Q: The target is a Triticum RNase H type-1 domain-containing protein: MWVKPPINCYKLNVDAAFFEDGTGAAAAILRNNRGEALAGASWLLHHLLDSTTAEAVAIQRGLELVEGLGCHQVIVESDSLEVIQACNGVIEIWSPYTAILADCFQKSYRIGVVSFTHCLREANRLAHNLARHSFNLNTTLVWDGDPPSFLLSDIVDDVTLI

The starting minibinder is: MMDQAEKYFDLMTKMFLHFAPSINSPDNTEEEREEKEEHLLLFLRNFVDFLEDFVEFLEREREREQ

In silico complex, binder last:
């Protein structure tokens, strides 16, 4: 399901929840090549236009987290096919999230080597659960080091071949 | 770094080309046009920031080669 990044590369899984009233939450989780969740964060979001905009914000905030940590080779992974395709140049019309993606590209350039990949929802459970947790509890989280305990089973499950 | 800069320059240029037709559409209400112009301004600020980072990189590379 979830695939470990190569040696010297990190994987940043992002997700966002969006609701009809324009509120939501975003999450980002950074894992090394052994699948250890070294850092992560969640954010409460407001005034969102749609779900694809929410996902773009999740990428933007996740890249800000990475930029602060000094990682230089990062795979950004999202279950939003539309946003990932846009990040890779499949852009046919103007979209509300286009300015957000420009900020993502500027940050990606400052980071170093960044790639954008699509994954299935099953491979993005950690980020999904973090975003939902923060939205449901109306709270935000940030860590660098030991992840929150409620994520530990999902972290172990992602690196266990069954 | 030159490969990454070219990649992002191409992506942002492609994105910019899609903004202009959208802003000039006769179907826009005044409010819609104003919103799109605000997004374009934000986009351009981000594009400028990228270009400044790229220029700074090039200046540092020239200093190293001296």
């Amino acid at each position: 399901m979830w695939v470990k990044p190569p040696i010297n590369c990190y994987k940043l899984n992002v997700d966002a929840a969006f609701f009809e009233d324009g509120t939501g939450a975003a999450a980002a989780i950074l894992r090394n090549n052994r699948g250890e969740a070294l850092a992560g964060a969640s954010w409460l979001l407001h005034h969102l236009l749609d779900s694809t905009t929410a996902e773009a914000v999740a990428i933007q905030r996740g890249l800000e987290l990475v930029e602060g940590l000094g990682c230089h080779q990062v795979i950004v992974e999202s279950d939003s096919l539309e946003v990932i395709q846009a990040c890779n140049g499949v852009i046919e019309i103007w979209s509300p999230y286009t300015a957000i993606l420009a900020d993502c590209f500027q940050k990606s350039y400052r980071i170093g080597v960044v790639s954008f990949t699509h994954c299935l929802r099953e491979a993005n459970r950690l980020a999904h659960n973090l975003a939902r947790h923060s939205f449901n509890l109306n709270t935000t989280l940030v860590w660098d080091g030991d992840p929150p305990s409620f994520l530990l089973s999902d972290i172990v499950d992602d690196v266990t071949l069954i | 770094m030159m490969d990454q800069a070219e990649k992002y320059f191409d992506l942002m240029t492609k994105m910019f080309l899609h903004f202009a037709p959208s802003i000039n559409s006769p179907d826009n209400t005044e409010e819609e046009r104003e919103e799109k112009e605000e997004h374009l301004l934000l986009f351009l600020r981000n594009f400028v920031d990228f270009l400044e980072d790229f220029v700074e990189f090039l200046e540092r590379e020239r200093e190293r080669e001296q």

A: All structures and binding effects here are computed rather than measured, and may be mistaken.

Q: I'm worried Ala5Gly might wreck binding. Should I be?

A: No, it is predicted to enhance it, so this becomes the parent sequence. Ala5, in the binder's first helix, rests against target Tyr109. Glycine hardly reaches that ring, but binder Gln4 now meets it, perhaps because the start of the helix can adjust more freely.

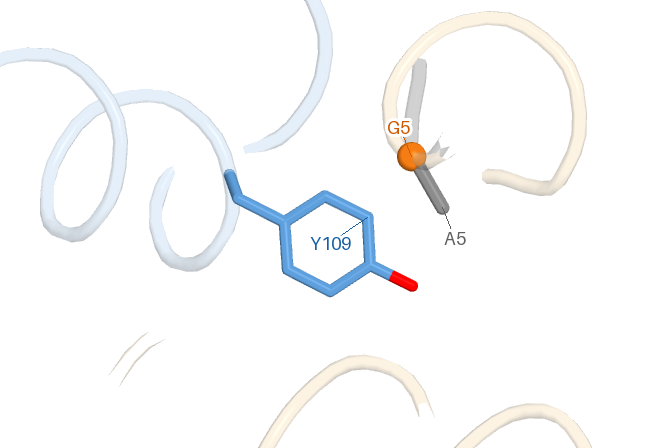
Ala5Gly beside target Tyr109, with old side chains gray, new ones orange and target residues blue. In every panel, a dashed line is a polar contact in that particular model; the discussion ignores those that don't recur across predictions.

Q: Is Tyr8Phe likely to be harmful to binding?

A: Yes, likely very harmful, so the parent stays. Tyr8 lies against target Phe105, Ser108 and Tyr109, and the variant has no reliable placement. Only a hydroxyl is removed, and the contacts don't explain so large an effect.

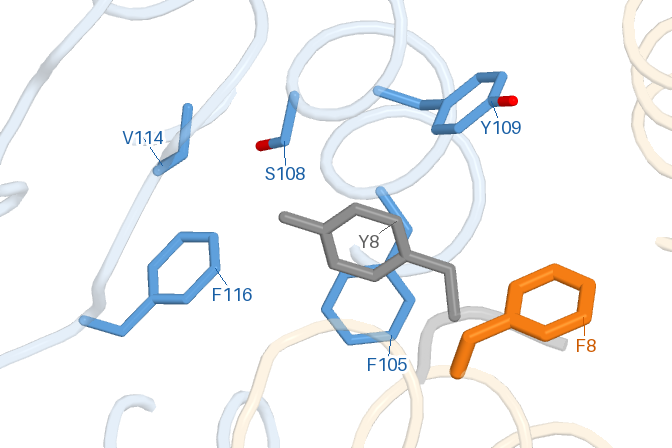
Tyr8Phe overlaid on the parent's pose, near target Phe105, Ser108 and Tyr109.

Q: Does Gln4Gly + Met12Ala + Met15Ile hurt binding?

A: Yes, the predicted loss is large, with no trustworthy complex. In the parent, Gln4 touches target Tyr109, while the two methionines cover target Thr98, Leu101, Ala102 and Phe105. Shorter side chains may leave this largely hydrophobic patch unfilled, though no single mutation can be blamed.

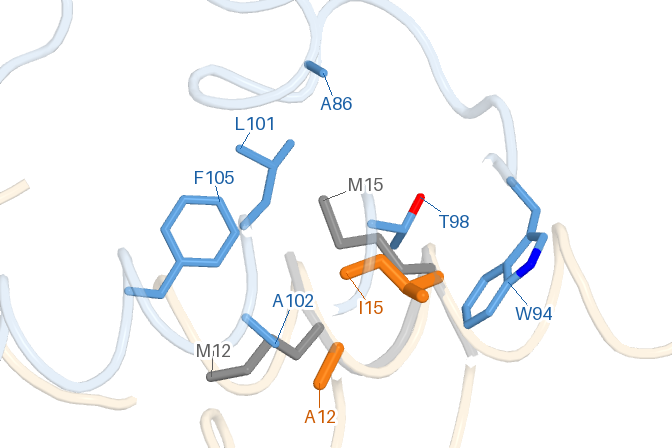
Met12Ala and Met15Ile overlaid on the parent's pose, near target Leu101, Ala102 and Phe105.

Q: Would Tyr8Ile + Phe19Val be preferred over the parent sequence?

A: No, the parent is predicted to bind better. Ile8 keeps target Phe105 and Tyr109 but loses Ser108. Val19 still meets target Trp94, presumably with less surface than phenylalanine offers. Binder His18 also loses its hydrogen bond to the backbone of target Glu92. Either mutation could be responsible.

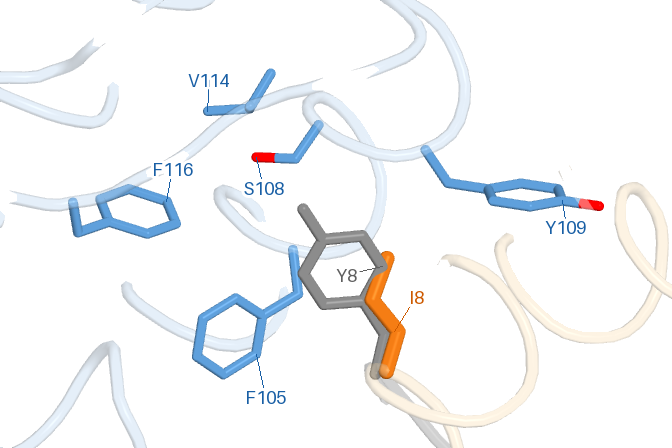
Tyr8Ile with target Phe105, Ser108 and Tyr109.

Q: Should I worry that Phe57Asp might wreck binding?

A: No, predicted binding is about the same, and the parent stays. Phe57, in the second helix, only grazes target Tyr109. Aspartate hydrogen-bonds to that tyrosine, but binder Gln4 loses touch with it, so the changes may cancel.

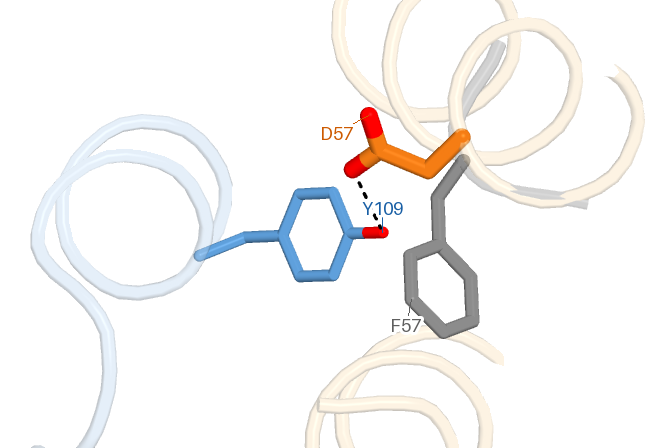
Phe57Asp beside target Tyr109.

Q: Is Tyr8Leu + Leu40Phe + Phe43Trp likely to be harmful?

A: Yes, likely severely so, and its placement is uncertain. Tyr8's contacts are at stake again, Leu40 has no steady target partner, and Phe43 sits on target Thr98, Ala99 and Ala102. Tryptophan might crowd that close fit, but the three effects can't be separated.

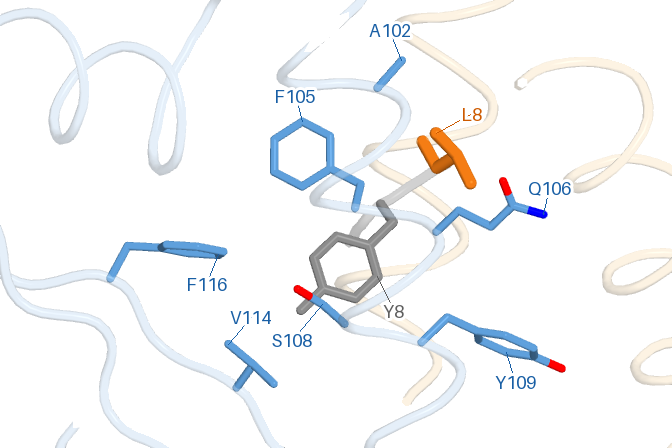
Tyr8Leu near target Phe105, Ser108 and Tyr109.

Q: Does Leu40Val + Phe50Trp + Asp53Glu hurt binding?

A: Yes, badly, according to a prediction that finds no convincing binding position. Phe50 lies against target Gln106 and Tyr109. Asp53 hydrogen-bonds to that glutamine and forms a salt bridge with target Arg110. Enlarging both may overfill the site, or trimming Leu40 may loosen the binder itself.

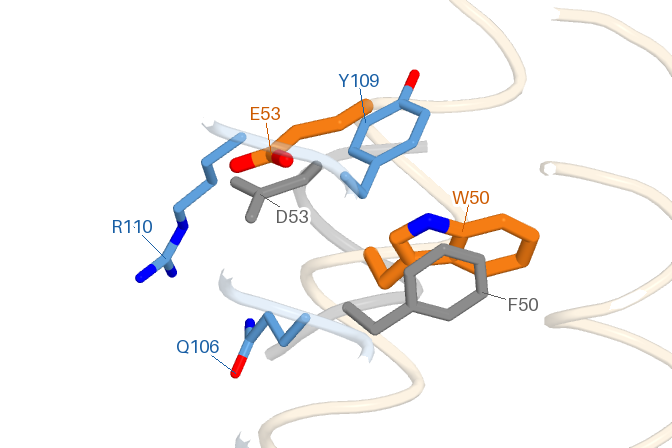
Phe50Trp and Asp53Glu with target Gln106, Tyr109 and Arg110.

Q: Would Asp53Met be preferred over the parent?

A: Yes, it is predicted to bind better and becomes the parent. Methionine gives up the hydrogen bond and salt bridge, yet lies against target Gln106, Tyr109 and Arg110. Exposed polar pairs compete with water, so flexible nonpolar packing may be worth more here. Binder Asp3 also gains a hydrogen bond to target Tyr109, as Met1 and Gln4 leave it.

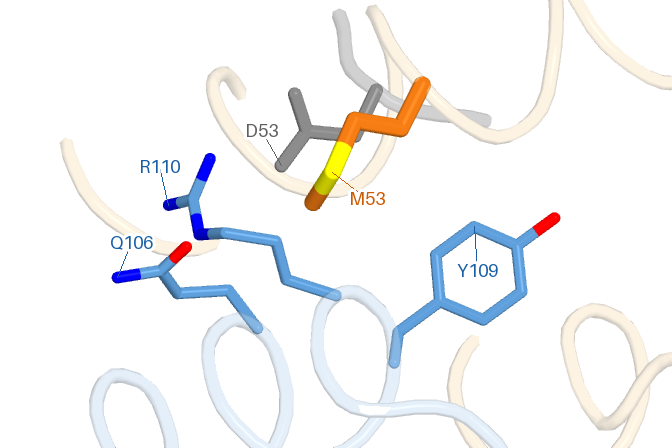
Asp53Met with target Gln106, Tyr109 and Arg110.

Q: I'm worried about Asp49His. Should I be?

A: Yes, binding is predicted to worsen sharply, so it is dropped. Asp49 only brushes target Gln106, whereas histidine sits against it. That added contact doesn't explain the loss.

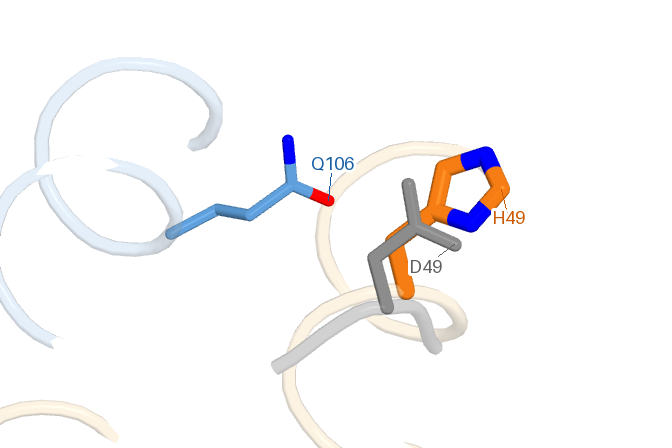
Asp49His beside target Gln106.

Q: Is His18Gly likely to be harmful?

A: No, likely neutral, and the parent stays. His18 hydrogen-bonds to the backbone of target Ile91 and Glu92 and touches Ile93. Glycine loses all this and just skims target Trp94, while binder Phe19 gains target Thr98. The histidine's bonds apparently add little overall.

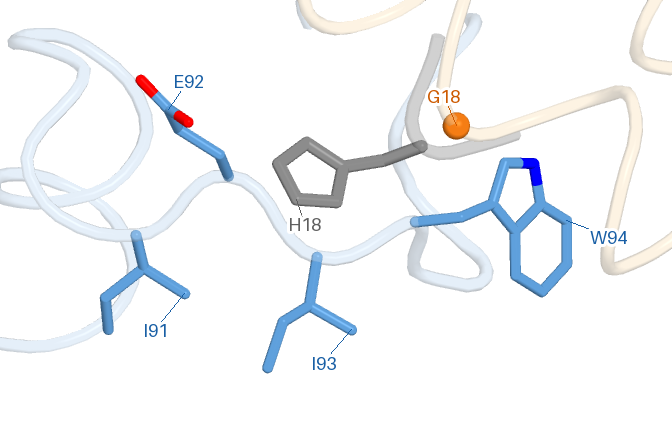
His18Gly beside target Ile91, Glu92, Ile93 and Trp94.

Q: Does Tyr8Ile + Leu11Ile + Asn46Ser hurt binding?

A: No, it is predicted to help, and all three carry forward. Ile8 retains target Phe105 and Tyr109, while Ile11 adds target Gly89 to leucine's contacts with Asn88 and Phe105. Ser46 stays on target Ala102, and the backbone hydrogen bond shifts from target Ala99 to Asp103. None earns sole credit. Ile8 being tolerated here casts suspicion on Phe19Val in the earlier pair, although the backgrounds differ.

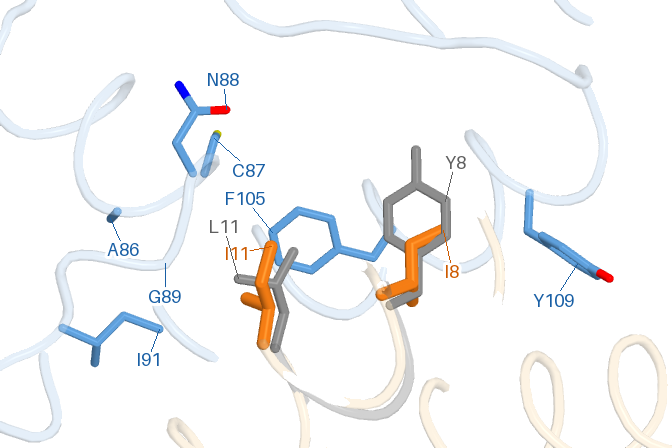
Tyr8Ile and Leu11Ile with target Asn88, Gly89, Phe105 and Tyr109.

Q: Would Phe54Glu be preferred over the parent?

A: No, the parent is expected to bind better. Phe54 leans on target Tyr109. Glutamate keeps contact and adds a hydrogen bond, but this probably can't replace packing between aromatic rings. Binder Gln4 and Asp49 also lose target contacts.

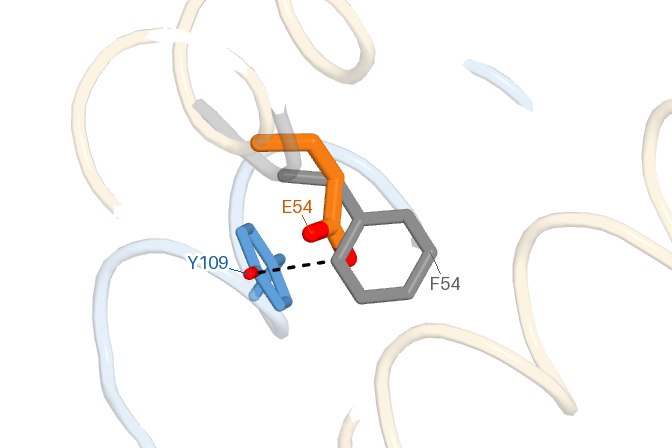
Phe54Glu beside target Tyr109.

Q: Should I worry about His18Gly in the current parent?

A: No, it again seems to leave predicted binding alone, and histidine stays. Its backbone hydrogen bonds and its packing along target Ile91 through Trp94 give way to a faint touch on Trp94, reinforcing the idea that they are dispensable.

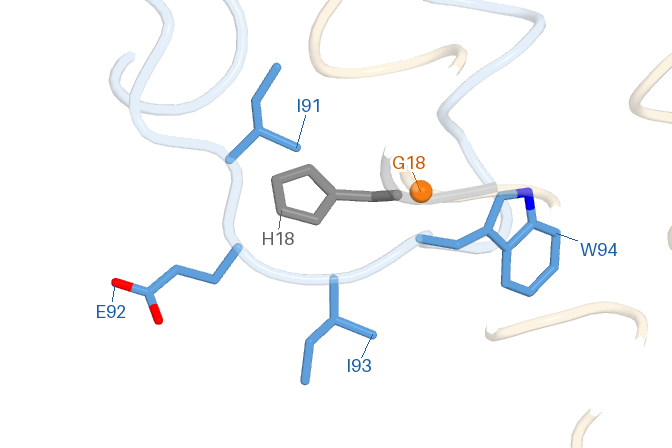
His18Gly with the target loop from Ile91 to Trp94.

Q: Is Ser46Asp likely to be harmful?

A: No, likely neutral, so serine remains. Aspartate keeps the hydrogen bond to the backbone of target Asp103 and extends its packing from Ala102 to Asp103 and Gln106. It also brings two negative charges close together, which may offset that gain.

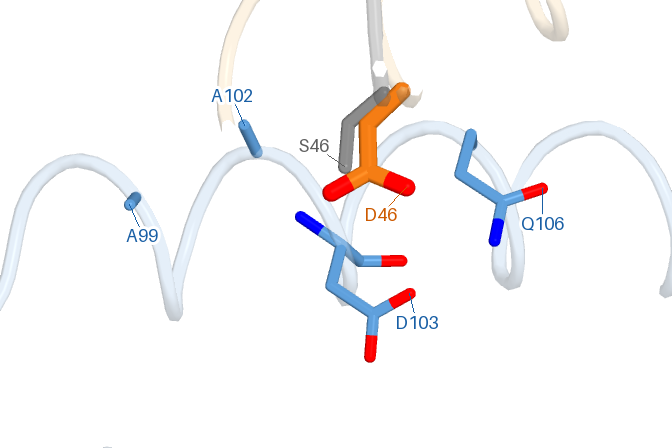
Ser46Asp with target Ala102, Asp103 and Gln106.

Q: Does Ser22Ala + Asp49Leu hurt binding?

A: No, it helps in the prediction and becomes the parent. Residue 22 still meets target Trp94, and residue 49 target Gln106. Both become less polar and more helix-friendly, which may explain the shared gain. Binder Asp3 and Lys14 also gain hydrogen bonds, to target Tyr109 and the Gly89 backbone respectively.

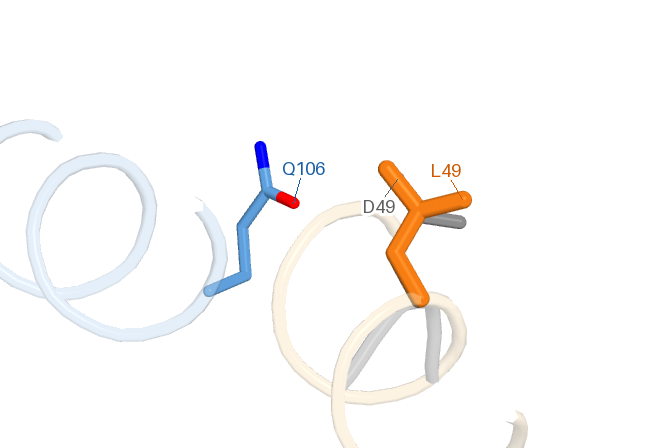
Asp49Leu beside target Gln106.

Q: Would Phe19Leu + Lys36Pro + Phe43Tyr be preferred over the parent?

A: No, the parent is predicted to bind far better, and the variant has no dependable placement. Phe19 and Lys36 touch target Trp94, and Phe43 covers target Ala99 and Ala102. Losing a ring, putting proline in a helix and adding a hydroxyl near a nonpolar surface are all plausible costs.

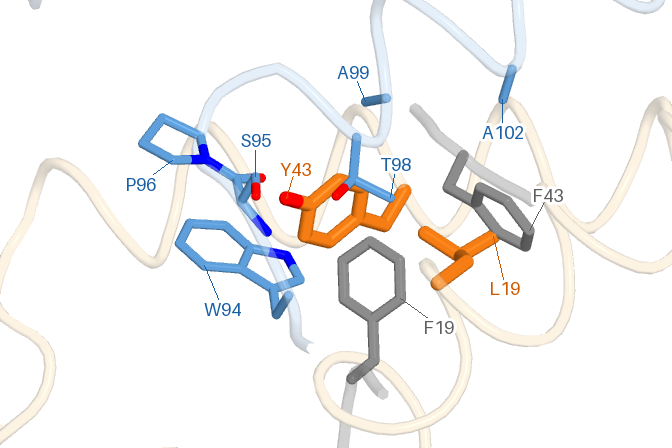
Phe19Leu and Phe43Tyr overlaid on the parent's pose, near target Trp94, Thr98, Ala99 and Ala102.

Q: Which design is best overall?

A: The one carrying Ala5Gly + Tyr8Ile + Leu11Ile + Ser22Ala + Asn46Ser + Asp49Leu + Asp53Met. It has a confidently modelled interface and is predicted to bind far better than the start: MMDQGEKIFDIMTKMFLHFAPAINSPDNTEEEREEKEEHLLLFLRSFVLFLEMFVEFLEREREREQ

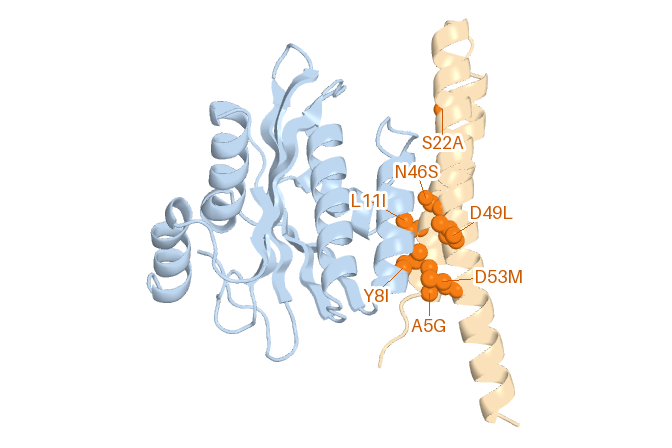
The final complex, with the target pale blue, the binder pale orange and mutated side chains as orange spheres.

Q: What does this target want from a binder?

A: The predictions favor mostly nonpolar coverage of one target helix and the nearby Trp94. Binder Ile8, Ile11, Met12 and Met15 surround target Phe105, Phe19 meets Trp94, and Phe43 covers Ala99 and Ala102. Binder Phe50, Met53 and Phe54 gather around target Tyr109, with Leu49 on Gln106. Small residues suit binder positions 5 and 22, position 46 takes serine or aspartate, and 18 and 57 appear tolerant.

The predictions disfavor phenylalanine at 8, histidine at 49 and glutamate at 54. Shortening the methionines at 12 and 15, shrinking Phe19 or enlarging Phe43 or Phe50 also looks risky, though the evidence comes only from combined mutations. An extra hydrogen bond alone is a poor guide to predicted binding here.